Tuning a Helical Minibinder Against Nitronate Monooxygenase

An arginine on a loop of nitronate monooxygenase, a protein from Pseudomonadota, marks the site considered here. It offers a positive charge, hydrogen bond donors and a long stem to pack against, and an 82-residue minibinder starts out using all three. Every structure and binding effect that follows is a prediction from computer-built models of the interface, not a measurement.

The target sequence is MKTAVTEMFGIEAPIFAFSHCRDVVAAVSKAGGMGVLGAAWMTPEHLEQELKWIDDHVDGKPYGVDMVFAAKAEAIDIGTNPRNVVGKQQYDFINGLMSEDGVPELPTSEVEGWYREYAENLSFTQEKSEALLDVAMKFPIKFMVSALGLAPKHIIDRMHAANIKVGALIGSAKHARKQVEAGVDVIIAQGSEAGGHVGTVSSMVLWPEVVDAIAPVPVLAAGGVGRGRQMAAAMALGAQGVWTGSVWLGTVESELNPDLREVLYDASSEDALITYGYTGKPCRSLRSKFTDAWARDDAPAPLGVPYQSILSGEPFRRAERAHRKDWMTYAARPDRRPTQGTDDREGSGLRHGVGILRYDGTP

The starting binder is GDDGELSEDLLEEAEQQMMQYLEEDFGMDPDSPEAKFLMRVFMTFVKDFFDDKGKMSKEELKEAIKAVVRKMKEIFDIFLSS

Structure prediction before any mutation:
Amino acid sequence: MKTAVTEMFGIEAPIFAFSHCRDVVAAVSKAGGMGVLGAAWMTPEHLEQELKWIDDHVDGKPYGVDMVFAAKAEAIDIGTNPRNVVGKQQYDFINGLMSEDGVPELPTSEVEGWYREYAENLSFTQEKSEALLDVAMKFPIKFMVSALGLAPKHIIDRMHAANIKVGALIGSAKHARKQVEAGVDVIIAQGSEAGGHVGTVSSMVLWPEVVDAIAPVPVLAAGGVGRGRQMAAAMALGAQGVWTGSVWLGTVESELNPDLREVLYDASSEDALITYGYTGKPCRSLRSKFTDAWARDDAPAPLGVPYQSILSGEPFRRAERAHRKDWMTYAARPDRRPTQGTDDREGSGLRHGVGILRYDGTP
Amino acid sequence: GDDGELSEDLLEEAEQQMMQYLEEDFGMDPDSPEAKFLMRVFMTFVKDFFDDKGKMSKEELKEAIKAVVRKMKEIFDIFLSS
């Protein structure tokens, strides 16, 4: 199918797939789409290794990188007691409810290790983002996407000087206009139907609004584009392609947490709700005792980013270690076809949160 | 088949299993452009995975194919549920 984005990038299919897995990125590009590597959480050295591998395996097909340009965050210092970096009220609230429900506390040494690793991975600076871009530009990337925040104009200018197209993920027509005014080449319009972090505007409303607002800049539809009929509908509304993907870390050999696999397999679209309790921002996640706790009238206000995400890690690790599926959640929007009777459950499930690295002790 | 290499029969079986998964779990038309694209992604992923591996016993190869199919189901579940 020929669209503005297939001509722009010289690709066969207007399908863009974001992934942290280098094998998936290469396979999507070789299949005639655009694989986009999630780079923001890597060190420069790790990113170089991954891009070298992709470049060696992509047979000259185009590929891209996904970056974060959020407001500067200072390094998080957990000191000798990692629980001191989160709000005591919020900590006592959620961990207390879990203890009342019989979920064992973690050993102190395990908590300290986990918080240290997590805090190190959340340390963003402008210097780090530019170091990652310096590495990425050693490779013949064709597309750089800003997944979070407005891409700075000087970064857009730098990409254009290198003949690299710039994309931006947005949740409103207002933000789309600002990005286009700054020189962005492709807008990814993500509706509230997406699993994970979302704005308030639904896909059916957002897509045509953005298309109309920024014509002739092409729009990729995101959020609710799981089936071929949904893709066809997005294209009818003026999208020039689709954006899908995951924040998934690991190799093919990585084991999926069996309990989480069951939670994801059993979930329906009705089980997905928007919660602030996971990260401090609205995040579409599967209903559980964890999400219900934060929805209580007597719940304290969630912490701001990134501290609510840091806080959530200990509860999630407690639930995992105790095999408490009823306390587990995952940032998702299930779209499985309903079954009639006995389910076939072998070989399905997920291990990652959208926008967040692996739960089991990695960011 | 040759030891340590992915046979055409095993590849065909994995392909049929993945297409059945997309059709049954997501209602995808096997002849649709979207299904054909995802199957190209799958077959490329399988071939690249085994190209990076050394020799395997026949039993190791069968288990590795099961693991690859399982992992790709997880990835496609995310793609189709995003």

The arginine is the target's Arg336, surrounded by the binder's Tyr21, Asp25 and Phe26 from helix 1 and Asp77 from helix 3. Binder helix 2 lies along the target helix that runs from Asp23 to Ala31, and the end of helix 3 reaches the target's Thr244 to Ser246. Each candidate carries substitutions in the binder and is compared with the best design so far, initially the starting one.

Ile75→Glu is predicted to weaken binding greatly. Ile75, in binder helix 3, packs against the target's Val24, whereas the glutamate variant cannot be placed reliably on the target. A carboxylate gives up favorable contact with water when pressed against a nonpolar side chain, which probably explains the loss.

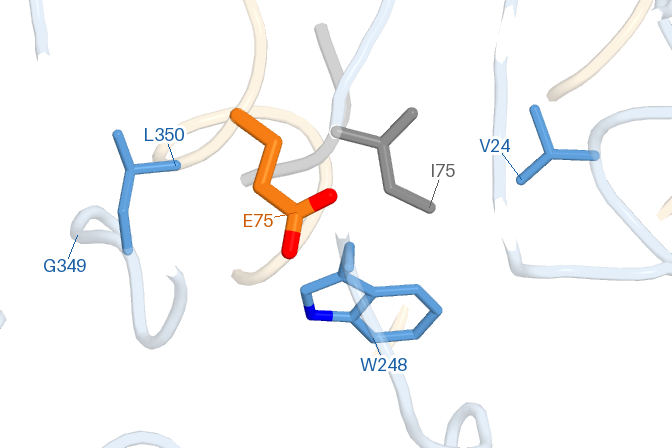
Ile75→Glu is laid onto the earlier pose near target Val24 and Trp248, with the old side chain gray, the new one orange and target residues blue. Here and below, any dashes link polar atoms that lie close in one sampled model; some don't hold up in repeat predictions, and the text doesn't count them.

Against the best design so far, Glu23→Asp + Arg40→Gln + Lys73→Glu is computed to be far worse, and its position on the target is uncertain. Binder Arg40, in helix 2, packs on target Ala31 and hydrogen bonds to its backbone, which a shorter glutamine may not reach. Binder Glu23 only grazes target Arg337, and Lys73 has no steady partner. Arg40 is the natural suspect, but the three effects cannot be separated.

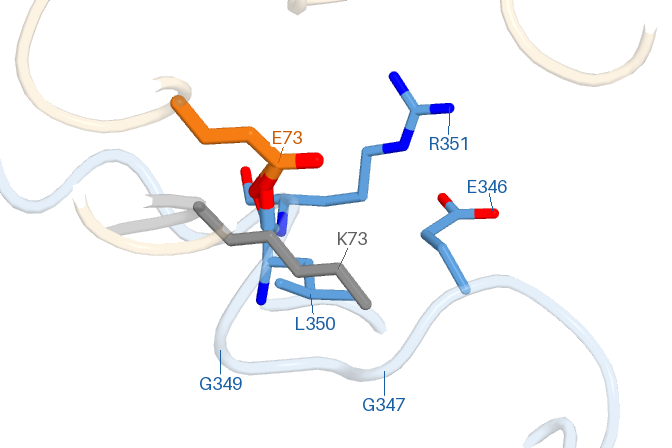
Lys73→Glu is shown with target Glu346, Leu350 and Arg351.

Put simply, Asp25→Trp + Phe49→Val + Phe79→Gln makes the modelled binder stick about as tightly as before, though in a different pose. Binder Asp25 gives up its salt bridge to target Arg336 and its backbone bond to Arg337, and the tryptophan merely brushes Arg227. Binder Phe79 lies among target Ala17, Val24, Val28, Thr244 and Gly245, while its replacement rests on Arg227. Position 49 has no steady contact either way. A tie in another pose says little about the value of the original contacts, and the candidate is set aside.

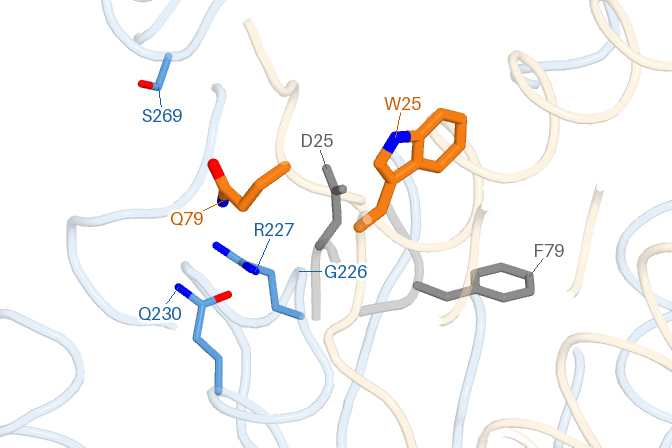
Phe79→Gln and Asp25→Trp are shown near target Gly226, Arg227 and Gln230, with the old binder laid onto the new pose.

Phe37→Trp + Lys71→Tyr + Lys73→Arg sharply weakens predicted binding and leaves no dependable pose. Binder Phe37, in helix 2, fits against target Ala13, Ile15, Ala31 and Gly33, where a larger ring may lack room. Binder Lys71 donates a hydrogen bond to the target backbone at Ser254, which a rigid tyrosine may not reproduce. Either could matter, and the change at the noncontacting Lys73 cannot be excluded.

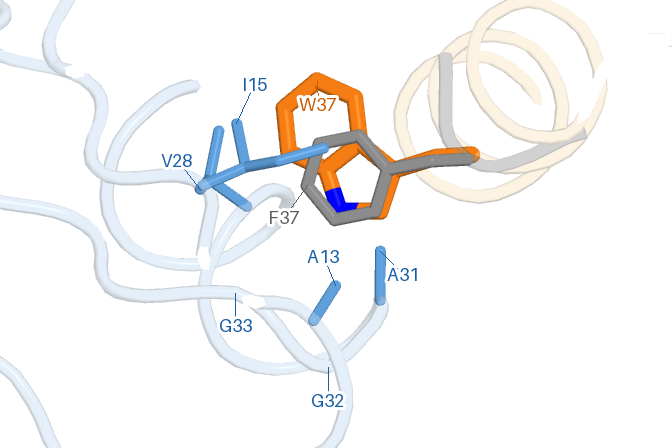
Phe37→Trp is laid onto the earlier pose beside target Ala13, Ile15, Ala31 and Gly33.

Glu34→Pro + Arg70→Tyr + Lys71→His comes out worse than the best design so far in the prediction, again without a settled pose. Binder Glu34 packs on target Gly228 and Met231, and Arg70 lightly touches target Arg261. Proline may disturb helix 2, and histidine lacks the reach of Lys71, but no single substitution can be blamed.

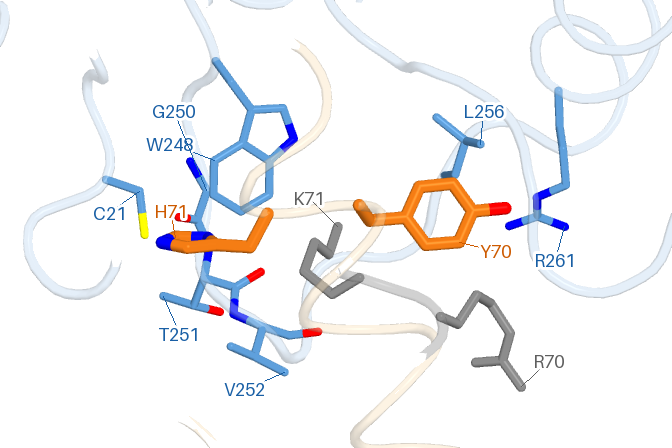
Lys71→His and Arg70→Tyr are laid onto the earlier pose near target Val252, Leu256 and Arg261.

With Asp48→Asn, the binder is expected to hold on about as well as before. Binder Asp48, in helix 2, forms a salt bridge with target Lys30; the neutral amide only skims Ala26, Lys30, Trp53 and His57. Elsewhere, binder Ile75, Ile78 and Ser81 gain packing on target Leu249, Val247 and Pro334, respectively, while binder Glu34 loses target Met231. Gains and losses seem to cancel, and the starting design stays.

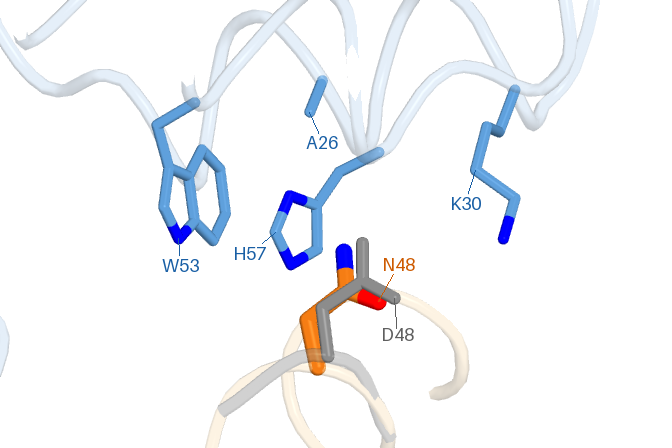
Asp48→Asn is shown with target Ala26, Lys30, Trp53 and His57.

Val41→Phe weakens binding in the model. Binder Val41 sits against Ala27 and Val28 on the target helix, and with phenylalanine the complex has no convincing arrangement. Both side chains are nonpolar, so size is the likely problem: closely packed helices leave little space for a ring.

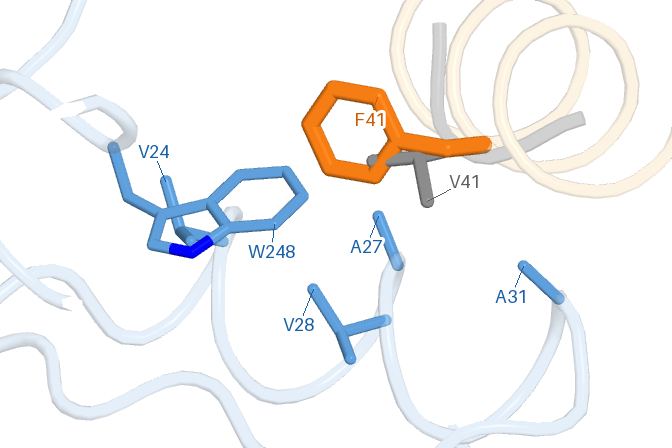
Val41→Phe is shown with target Val24, Ala27, Val28 and Ala31.

Compared with the best design so far, Phe45→Ile is predicted to be much worse. One turn beyond Val41, binder Phe45 covers target Asp23 and Val24, but the isoleucine variant finds no reliable placement. This position seems to need the reach and flat face of a ring, which a short, branched side chain cannot supply.

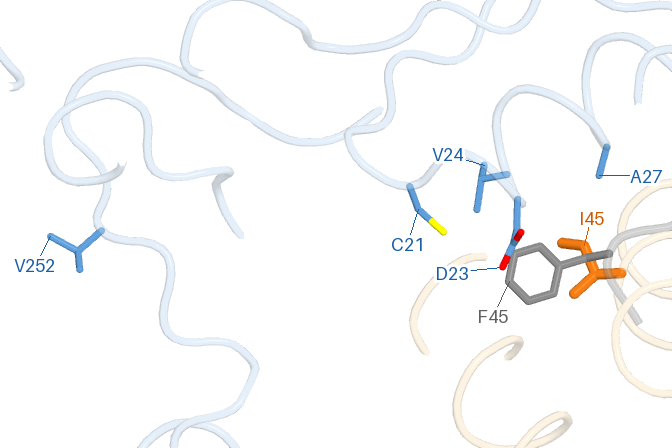
Phe45→Ile is shown with target Asp23, Val24, Ala27 and Val252.

In plain terms, Phe26→Met makes the modelled binder stick less tightly, and its pose becomes doubtful. Binder Phe26 packs on target Asp335 and Arg336. Aromatic rings pair well with arginine, and a flexible methionine probably gives this loop less to rest on.

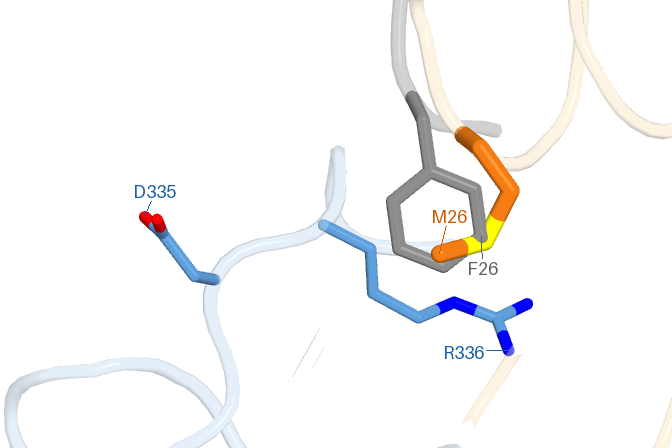
Phe26→Met is shown with target Asp335 and Arg336.

Thr44→Ala strengthens predicted binding. Binder Thr44 touches target Ala27 and Lys30, while the alanine keeps only Ala27, so the gain does not come from added contact. Alanine favors a helix more than threonine does, and its small size may let the two helices settle together. Ala44 is carried forward.

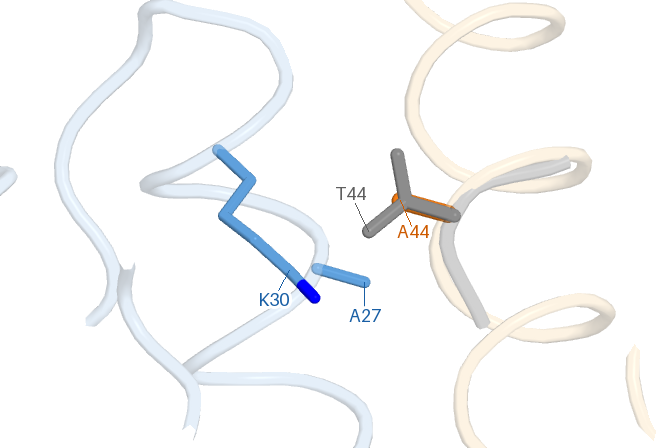
Thr44→Ala is shown with target Ala27 and Lys30.

Set against this new best design, Asp25→Gly + Phe49→Tyr + Glu74→Asp is computed to be far worse, with no trustworthy pose. In the Ala44 design, binder Asp25 grazes target Arg337 and Thr342, Phe49 packs on target Val252, and Glu74 forms a salt bridge with target Arg261. Glycine may loosen helix 1, the hydroxyl may sit badly near valine, and aspartate may be too short for the bridge. Their shares are unknown.

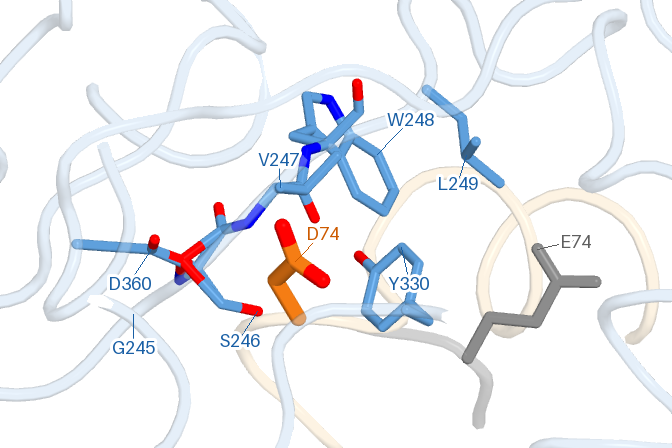
Glu74→Asp is laid onto the earlier pose near target Ser246, Leu249 and Tyr330.

Glu24→Ala makes the binder cling less tightly, according to the model. Neither side chain at this helix 1 position has a steady target contact, although binder Ile75 loses its packing on target Val24. The local contacts do not explain the result.

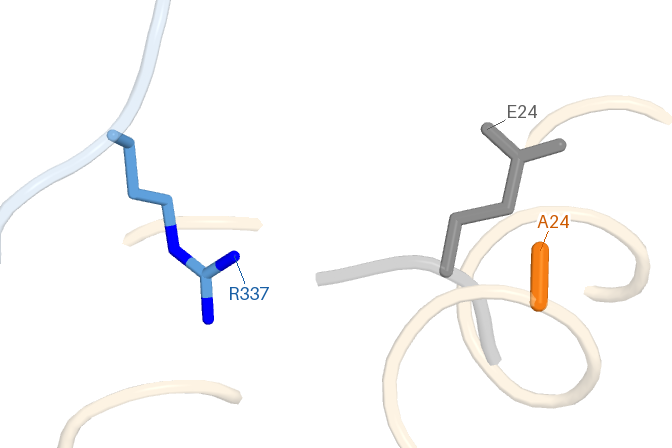
Glu24→Ala is shown with target Arg337.

Asp48→Asn, now made alongside Ala44, is predicted to strengthen binding. The salt bridge to target Lys30 becomes a hydrogen bond, and the asparagine also packs on target Trp53 and His57 and bonds to the His57 backbone. An amide can donate as well as accept hydrogen bonds, which suits this mixed patch.

The pose shifts too. Binder Glu34 and Asp52 gain hydrogen bonds to the target's Gly228 backbone and His57, respectively, and binder Phe45 reaches target Ala27, while binder Ile78 and Phe79 lose target Ser246 and Val28. The same substitution made no real difference beside Thr44, so Ala44 may be what lets the amide engage. Asn48 is kept.

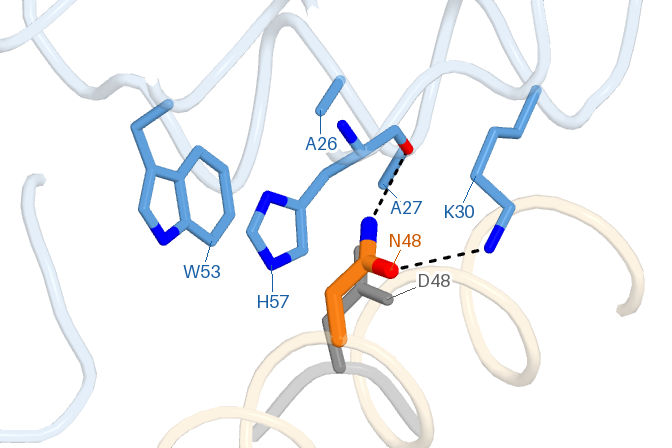
Asp48→Asn is shown with target Ala27, Lys30, Trp53 and His57.

Phe45→Tyr + Ile78→Thr + Phe79→Met improves on the best design so far in the prediction, with another shift of pose. Binder Tyr45 keeps a ring on target Asp23 and Ala27, trading Val24 for Val252. Binder position 78 moves from target Leu249 to Ser246 and Val247. Where Phe79 packed on target Thr244, Met79 packs on Ser246 and makes a backbone bond with Gly245. Binder Lys71 gains a bond to the target's Leu249 backbone, while Glu34 loses its bond to Gly228. Slimmer side chains may let helix 3 nestle against the target, but the credit belongs to the set, and all three are kept.

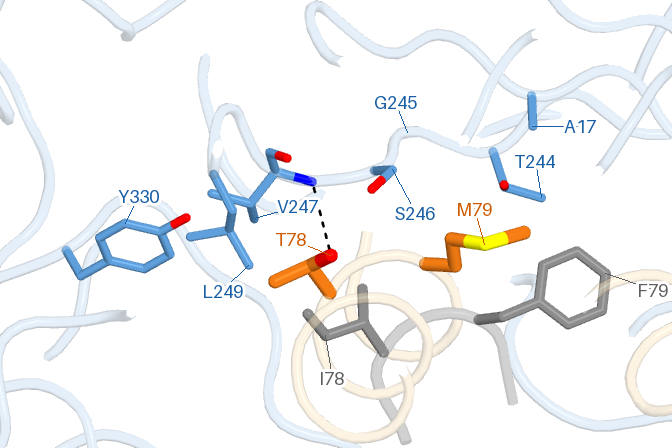
Phe79→Met and Ile78→Thr are shown with target Thr244, Gly245, Ser246, Val247 and Leu249.

Put simply, Ile75→Glu + Asp77→Glu + Ser81→Asn makes the modelled binder stick far less tightly. Many contacts look favorable: binder Glu77 keeps the salt bridge to target Arg336, Asn81 adds contacts with target Pro334 and Asp335, and Glu75 and Thr78 bond to target Ser246. Yet Glu75 loses target Leu249 and holds a charge against Val24, while binder Tyr21 and Lys71 lose their hydrogen bonds to target Arg336 and Leu249. Since Ile75→Glu was damaging alone, it is the likeliest cause here. New hydrogen bonds need not repay the burial of a charge.

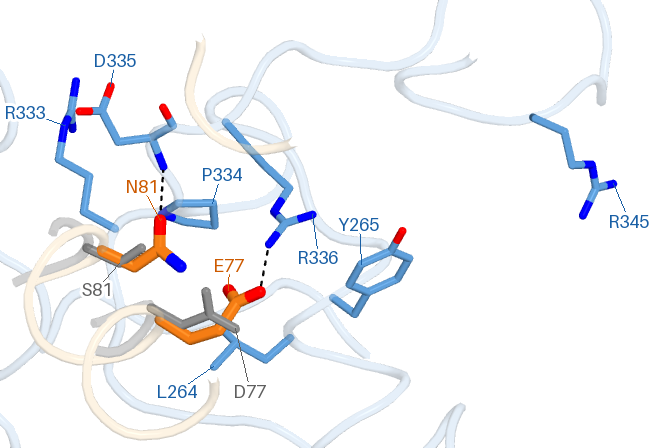
Ser81→Asn and Asp77→Glu are shown with target Arg333, Pro334, Asp335 and Arg336.

The best design overall carries Thr44→Ala + Phe45→Tyr + Asp48→Asn + Ile78→Thr + Phe79→Met. It is predicted to bind far better than the start, with a confidently modelled interface.

Its sequence is GDDGELSEDLLEEAEQQMMQYLEEDFGMDPDSPEAKFLMRVFMAYVKNFFDDKGKMSKEELKEAIKAVVRKMKEIFDTMLSS

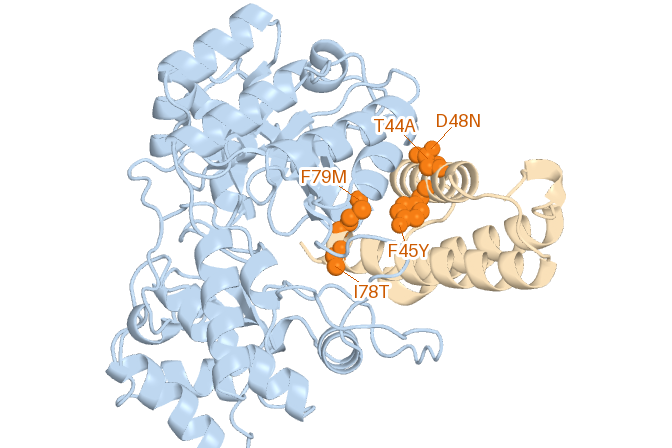
The final complex is shown with the target pale blue, the binder pale orange and the side chains that differ from the start as orange spheres.

The predictions favor a binder whose helix 2 fits the target helix closely: alanine at 44, compact valine at 41, an aromatic ring at 45 and, alongside Ala44, asparagine at 48 facing target Lys30 and His57. In helix 3 they favor nonpolar Ile75 against target Val24 and Leu249, with Thr78 and Met79 near target Ser246, a pair supported only together with Tyr45. Around target Arg336 they favor aromatic Phe26, accompanied in the model by the binder's Tyr21, Asp25 and Asp77. The binder's Phe37, Arg40, Lys71 and Glu74 also contact the target and are prudent to keep, though none was changed alone. The predictions argue against a negative charge at binder position 75, bulk at 41, loss of the rings at 26 and 45, and, for unclear reasons, alanine at 24.